Substitutions in a nanobody against an Oceanospirillales stress-response A/B barrel protein

The starting design was a 122-residue nanobody (VHH) modelled against a stress-response A/B barrel domain-containing protein from Oceanospirillales. All structures and outcomes here are computational, with each verdict drawn from a predicted interface rather than an assay.

Target sequence: MIQHVVLFKLKPDATREQITVMDQSLAALCHSVEGLLFYSGGPNNSPENLERGYNFGFVMAFTDVKARDNYLPHPEHERVKEIIGELLLDAEDNVLVYDYEI

Starting design: QVQLVESGGGLVQAGGSLRLSCAASGLISGILAMGWFRQAPGKEREFVAAITWDGRTVYADSVKGRFTISRDNSKNTQYLQMNSLKPEDTAVYYCAAVRFSEDSPFLLEAYWGQGTQVTVSS

Structure prediction before any mutation:
Amino acid sequence: MIQHVVLFKLKPDATREQITVMDQSLAALCHSVEGLLFYSGGPNNSPENLERGYNFGFVMAFTDVKARDNYLPHPEHERVKEIIGELLLDAEDNVLVYDYEI
Amino acid sequence: QVQLVESGGGLVQAGGSLRLSCAASGLISGILAMGWFRQAPGKEREFVAAITWDGRTVYADSVKGRFTISRDNSKNTQYLQMNSLKPEDTAVYYCAAVRFSEDSPFLLEAYWGQGTQVTVSS
């Protein structure tokens, strides 16, 4: 299985409603992308001040490398990326991605 | 900690059927999905089938229409019904489960059974 971990730097003026729409759109991918087993995401609530500007994160699990590789260019994922793009801070490091096998 | 115990493997002729079982015990609350992987000699472990906590099923293309995964909610047990077996289905079959780590909500922990041999003779 593949764990797909993503952290975002969202704009400071992104509203709670906009973030909720993004979160729900990501979660809905579980029903349109084959091999995407579950999604969990949310805003940072750590009191440690170690987030480095990343204020939203999520995890997805994929059945295998093939399912993860098919997800990346998937049309429904591309549609959700348009929603995400409107909320991302304008910075070259606004997305952090870390995938590993479990 | 989650313990997984497989049963139901064996020798069967091509075209035959087997039913694999996997019973989960221990920290079973918070299991997000259970499933089966297989590994043939000299090959990488490959995905076979999974069932999510909310009942969605996923199958590898090579087994679609032949294999069915199901779950008995009262027994914390999942089943793999394998029909129309082929020699290429010969492998060690591993039960797997995944849950969130208790210490970090972004980390997943995977648990694996010992494996059960399935041999399909021509």

Numbering runs sequentially along each chain, not by an antibody convention. The binder's CDR3 lay across the target's strands: F100 against F38, S40 and V59, F106 against G57, F58 and V59, and L108 against Q3, F38, A61 and I102, with a backbone hydrogen bond to Q3. Binder V98 and A110 met target M1 and I102, respectively, and L32 in CDR1 rested on target F38. In CDR2, T52 met target L37, V58 met T63, and R56 hydrogen-bonded to the backbone of C30, L36 and L37. Framework F37 touched target M1 and F47 touched T63 and D64, while D61 and K64 formed salt bridges with target K66 and E34.

Every substitution below was made in the binder, on the parent sequence, meaning the best design up to that point.

1. L32V, T52E and F100Y together produced much weaker predicted binding. In the parent sequence, L32 and F100 had shared target F38, and T52 had rested on L37. The design could not be placed reliably, so its contacts were unknown. A charge beside L37 or a hydroxyl beside V59 may have been costly to bury.

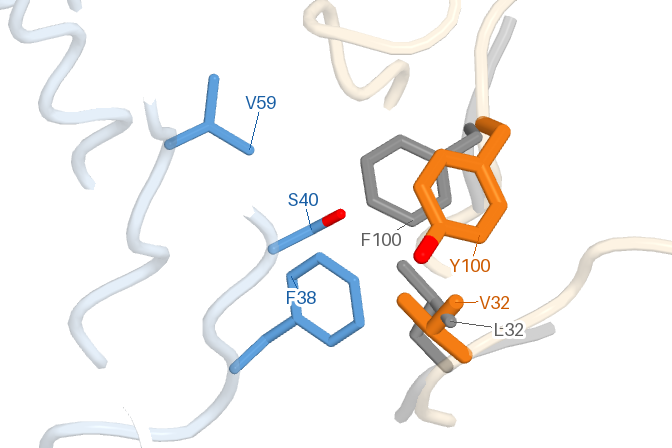
F100Y and L32V near target F38, S40 and V59, with old side chains in gray, new ones in orange and target residues in blue, as in all close-ups. Dashes in these pictures mark polar contacts in a single prediction; the description keeps to bonds found in a majority of the models.

2. For F106H with A110Y, the predicted binding outlook was strongly negative, and no dependable complex emerged. F106 had covered target G57, F58 and V59, and A110 had sat against I102. Histidine is smaller and more polar than phenylalanine, and tyrosine needs far more room than alanine, so either could have disturbed the seating of CDR3.

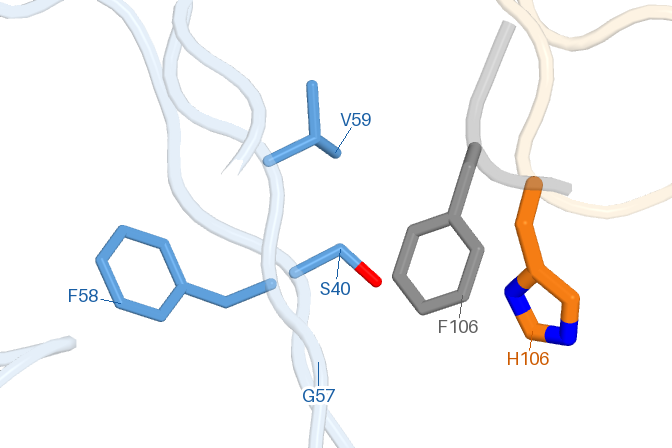
F106H laid onto the earlier design's pose, with target S40, G57, F58 and V59.

3. The L32W, Y59F and L108Q design was predicted to be much the weaker binder. Its position on the target was uncertain. L108 had filled a largely nonpolar site among target Q3, F38, A61 and I102, probably a poor home for glutamine's amide. Tryptophan may also have crowded target F38, whereas Y59 had only grazed E34.

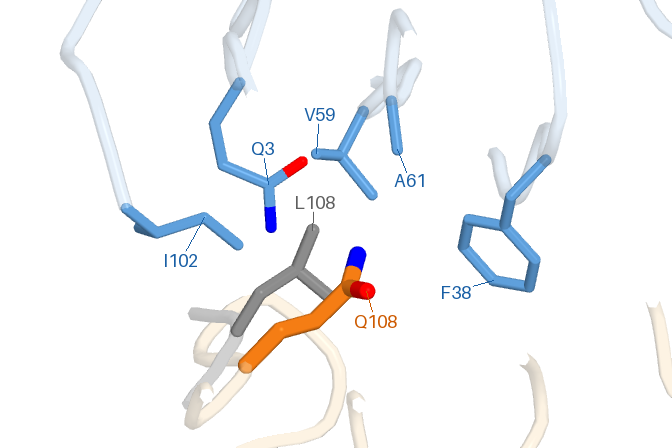
L108Q with target Q3, F38, V59, A61 and I102.

4. The design bearing I28T, M34T, V58Y and F100L performed about like the parent sequence in the prediction and was not kept. V58 had met only target T63, while Y58 also reached E34, G35 and L37 and hydrogen-bonded to the C30 and L36 backbone. Binder A33 picked up target L37. However, L100 held F38 without reaching S40 or V59, and binder K64 lost its salt bridge, so gains and losses may have cancelled. Positions 28 and 34 made no lasting contact before or after.

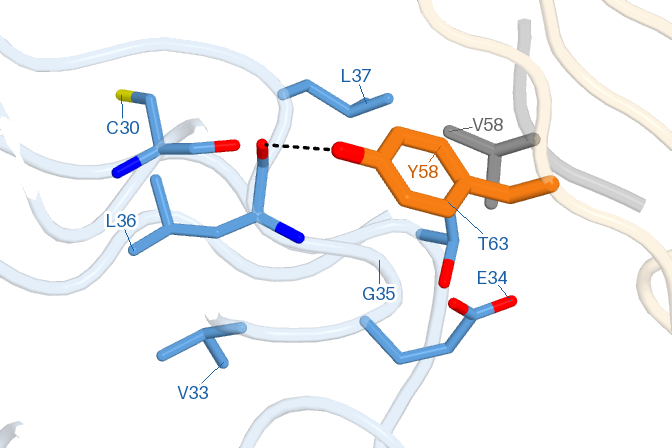
V58Y with target C30, E34, G35, L36, L37 and T63.

5. What L32T and F106Y produced was weaker predicted binding. T32 still met target F38, and framework W112 gained M1. Y106 hydrogen-bonded to the backbone of target G42 and P43 and stayed on G57, but left F58 and V59. The new polar bonds may not have repaid the lost nonpolar packing, although threonine's share in the result was unresolved.

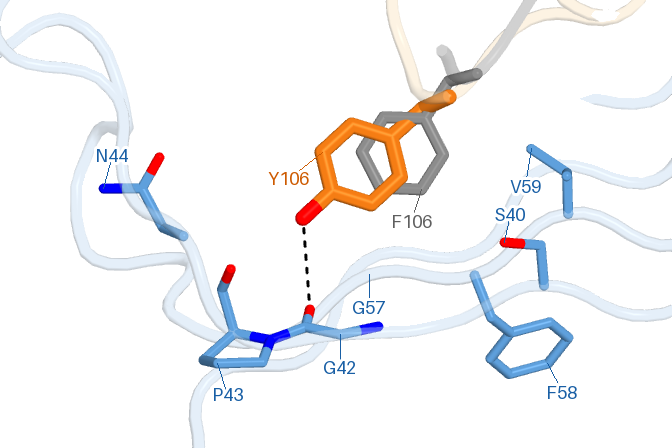
F106Y with target G42, P43, G57, F58 and V59.

6. With L32R, D54Q, R56Y and Y59D, the computed outlook for binding was sharply negative, and the model found no convincing arrangement. Tyrosine could hardly reproduce R56's hydrogen bonds to the target backbone at C30, L36 and L37, and arginine brought charge where L32 had met F38. D54 and Y59 had only brushed target H31 and E34.

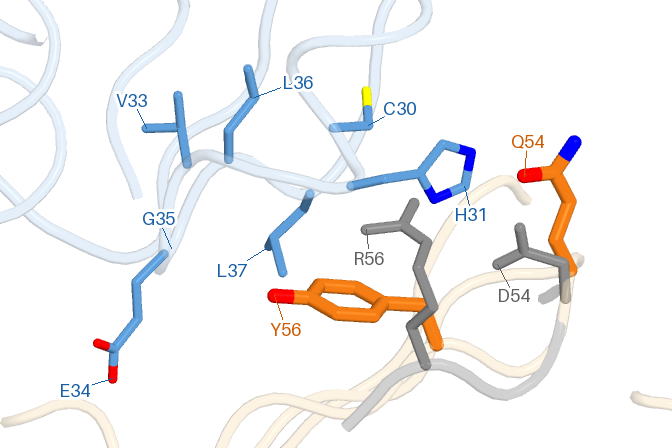
R56Y and D54Q with target C30, H31, E34, L36 and L37.

7. Built from the parent sequence, the A33P, T52D, V58T and F106H design was expected to bind far more weakly. It lacked a trustworthy docking position. A33 and T52 had been near target L37, V58 on T63, and F106 on the G57 to V59 strand. The design repeated two possible liabilities, an acid at 52 and histidine at 106, without isolating either.

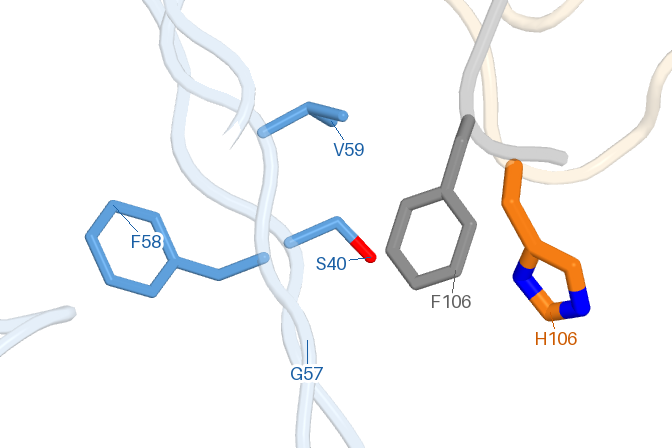
F106H with target S40, G57, F58 and V59.

8. The binder bearing A50H, F106L and L108E badly underperformed the parent sequence in the model, leaving no interpretable interface. Glutamate put a charge where L108 had nestled against target F38 and A61, and leucine lacked the flat ring that had covered G57. A50 had only skimmed target L37, but histidine would need more space there.

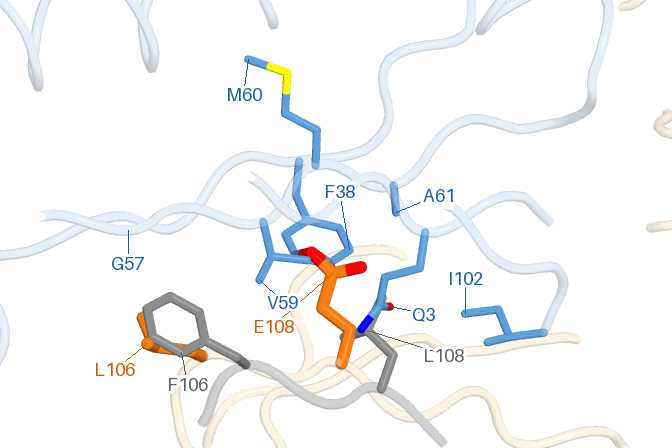
L108E and F106L with target Q3, F38, G57, V59, A61 and I102.

9. L32G, A33L and A96W yielded much weaker predicted binding, with no settled placement. Glycine removed the side chain that had met target F38. A33 and A96 had lain just within reach of target L37 and M1, respectively, and enlarging both at once, especially with tryptophan, may have strained the nanobody's own packing.

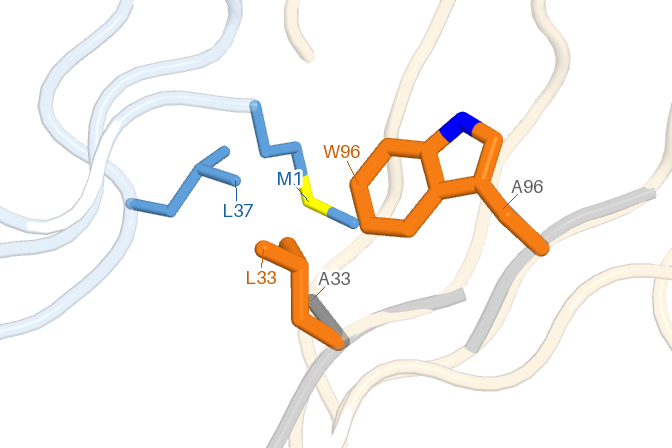
A33L and A96W laid onto the earlier design's pose, with target M1 and L37.

10. For S29N, L32V, V58N and F100T, the predicted binding outlook was positive, and this design became the parent sequence. N58 traded valine's contact with target T63 for packing and a backbone hydrogen bond at G35, plausibly a good use of an amide beside an exposed loop. V32 and T100 both kept target F38, though T100 gave up S40 and V59. Position 29 stayed off the interface. Binder A33, R56 and W112 gained packing with target L37, H31 and M1, respectively. L32V alone evidently did not explain the result of design 1.

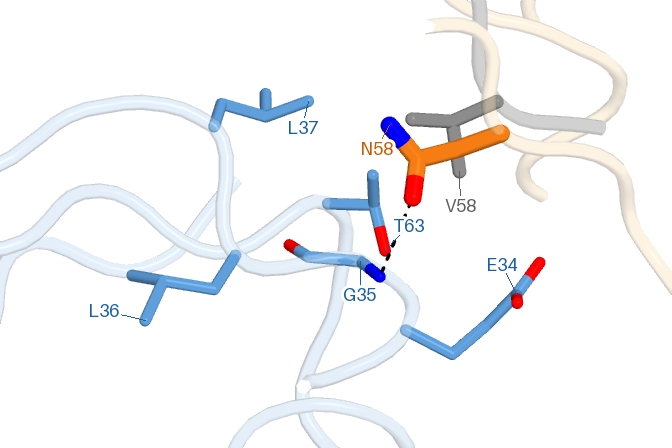
V58N with target E34, G35, L36, L37 and T63.

11. The A33P, R56Q and L107F design was modelled as much the weaker binder. Q56 still touched target H31 but lost arginine's hydrogen bonds to the C30, L36 and L37 backbone, the most evident cost. P33 added target F38 to its L37 contact while binder V32 lost F38, and F107 only grazed target Q3 and Y100. Gains elsewhere, including a hydrogen bond from binder D54 to target H31, apparently did not compensate.

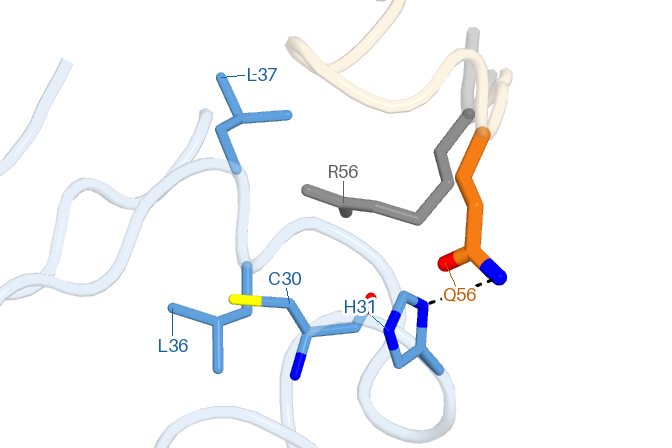
R56Q with target C30, H31, L36 and L37.

12. The design carrying A50N, F106M and L108G fell far short of the parent sequence in predicted binding, and its orientation was unresolved. F106 and L108 had both made backbone hydrogen bonds to target Q3 while their side chains covered the strands. Flexible methionine and the loss of leucine's side chain probably loosened that arrangement. A50 had been only marginally in touch with target L37 and T63.

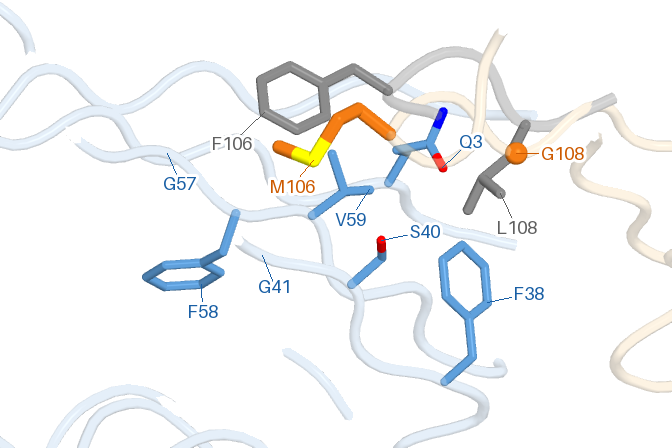
F106M and L108G with target Q3, F38, G57, F58 and V59.

13. V32Y and N58D gave much weaker computed binding. Y32 kept target F38 and added A61, D58 kept asparagine's interactions with G35, and binder A33 lost L37. These contacts did not explain so large a drop. An acid near target E34 or crowding by tyrosine remained possibilities.

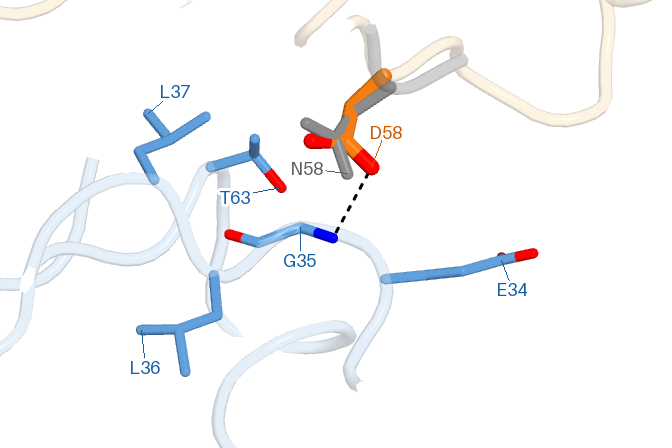
N58D with target E34, G35, L36, L37 and T63.

14. With P105T and A110F, the predicted outlook for binding was strongly negative. P105 had only brushed target S40 and V59, whereas T105 packed against S40 and hydrogen-bonded to it. F110 kept target I102 and reached M1, which binder W112 no longer touched. The larger ring may have displaced W112, but the contacts left the size of the decline unexplained.

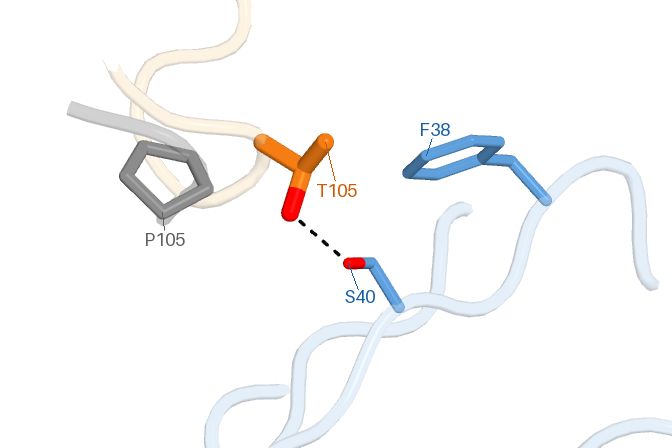
P105T with target F38 and S40.

15. The Y59L and L108P design was predicted to be the weaker binder. L59, like the tyrosine, only skimmed target E34. P108 kept a backbone hydrogen bond to target Q3 and packing with Q3 and F38, but exchanged A61 for V59, and binder F106 lost its bond to Q3. Proline's short, rigid ring may have filled the site less well than leucine.

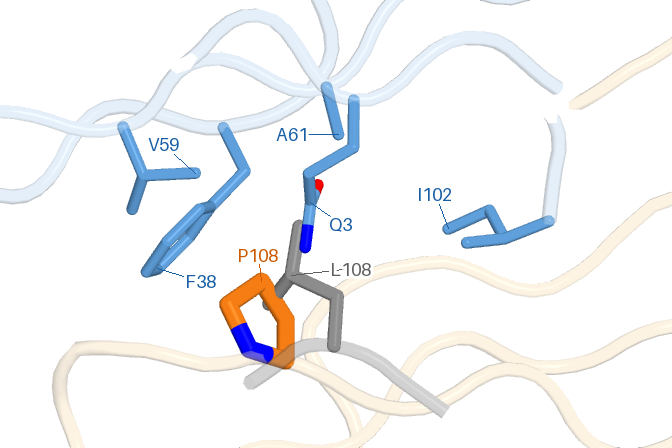
L108P with target Q3, F38, V59, A61 and I102.

16. The binder bearing T100F and P105G outperformed the parent sequence in the prediction and replaced it. The restored F100 spanned target F38, S40 and V59, where threonine had reached only F38. G105 made no persistent contact, and binder F106 lost its backbone bond to target Q3. Broader aromatic coverage was a plausible reason for the gain, though glycine may also have let CDR3 settle differently.

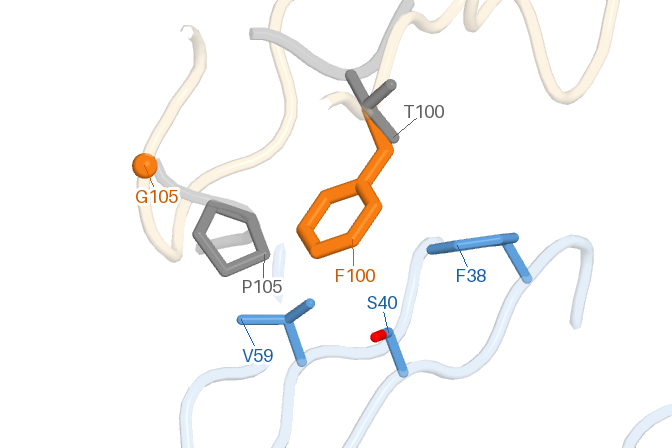
T100F and P105G with target F38, S40 and V59.

17. I28T, A33F and W53R produced tighter predicted binding, and all were kept. A33 had met only target L37, while F33 spread across M1, L37, F38 and A61. Neither T28 nor R53 held the target, although W53 had grazed F38. Binder F47, A50 and N58 closed onto target L37 as T52 left it. F47 also lost target D64, and R56 its hydrogen bond to C30. Filling this nonpolar patch with a ring was the likeliest benefit, but A33F was not tried alone.

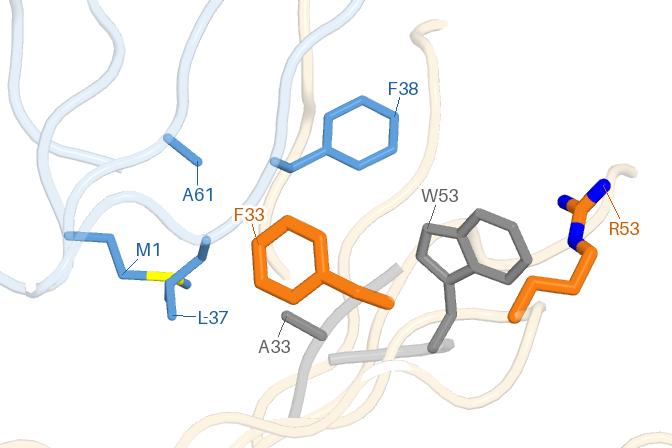
A33F and W53R with target M1, L37, F38 and A61.

Design 17 was the best overall, with a confidently modelled interface and much stronger predicted binding than the start. It carried I28T, S29N, L32V, A33F, W53R, V58N and P105G, with position 100 back to phenylalanine.

Final design: QVQLVESGGGLVQAGGSLRLSCAASGLTNGIVFMGWFRQAPGKEREFVAAITRDGRTNYADSVKGRFTISRDNSKNTQYLQMNSLKPEDTAVYYCAAVRFSEDSGFLLEAYWGQGTQVTVSS

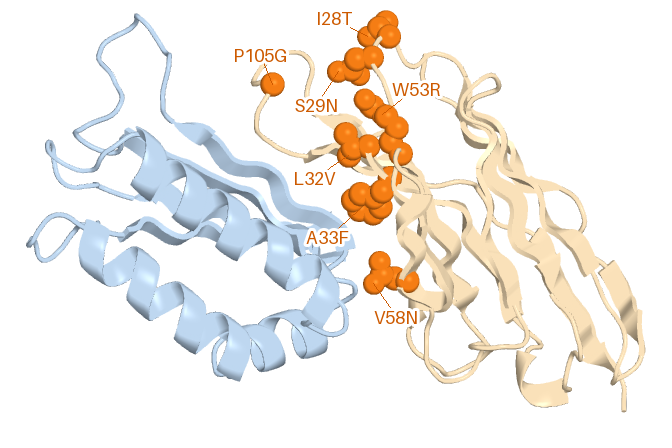
The whole final complex, with the target in pale blue, the binder in pale orange and side chains that differ from the start as orange spheres.

Because substitutions always came in groups, preferences at single positions remain inferences. The predictions favored nonpolar coverage of the target's strands, around M1, Q3, L37, F38, A61 and G57 to V59. On the binder, that meant phenylalanine at 106 and leucine at 108, since every design replacing either was predicted to bind more weakly. They also favored phenylalanine at 33 and 100, although 100 tolerated smaller residues, with a modest aliphatic side chain at 32 and alanine at 110 against target I102. Binder F37, V98 and W112 gathered around target M1. Along the target's C30 to L37 stretch, the predictions favored arginine at 56 for backbone hydrogen bonding and an uncharged residue such as asparagine at 58.

The predictions argued against polar or charged replacements at 106 and 108, acids at 52 and 58, and aromatic bulk at 32 and 110. Extra hydrogen bonds or contacts did not by themselves improve predicted binding, and the favored designs added them while keeping F106, L108 and R56 in place.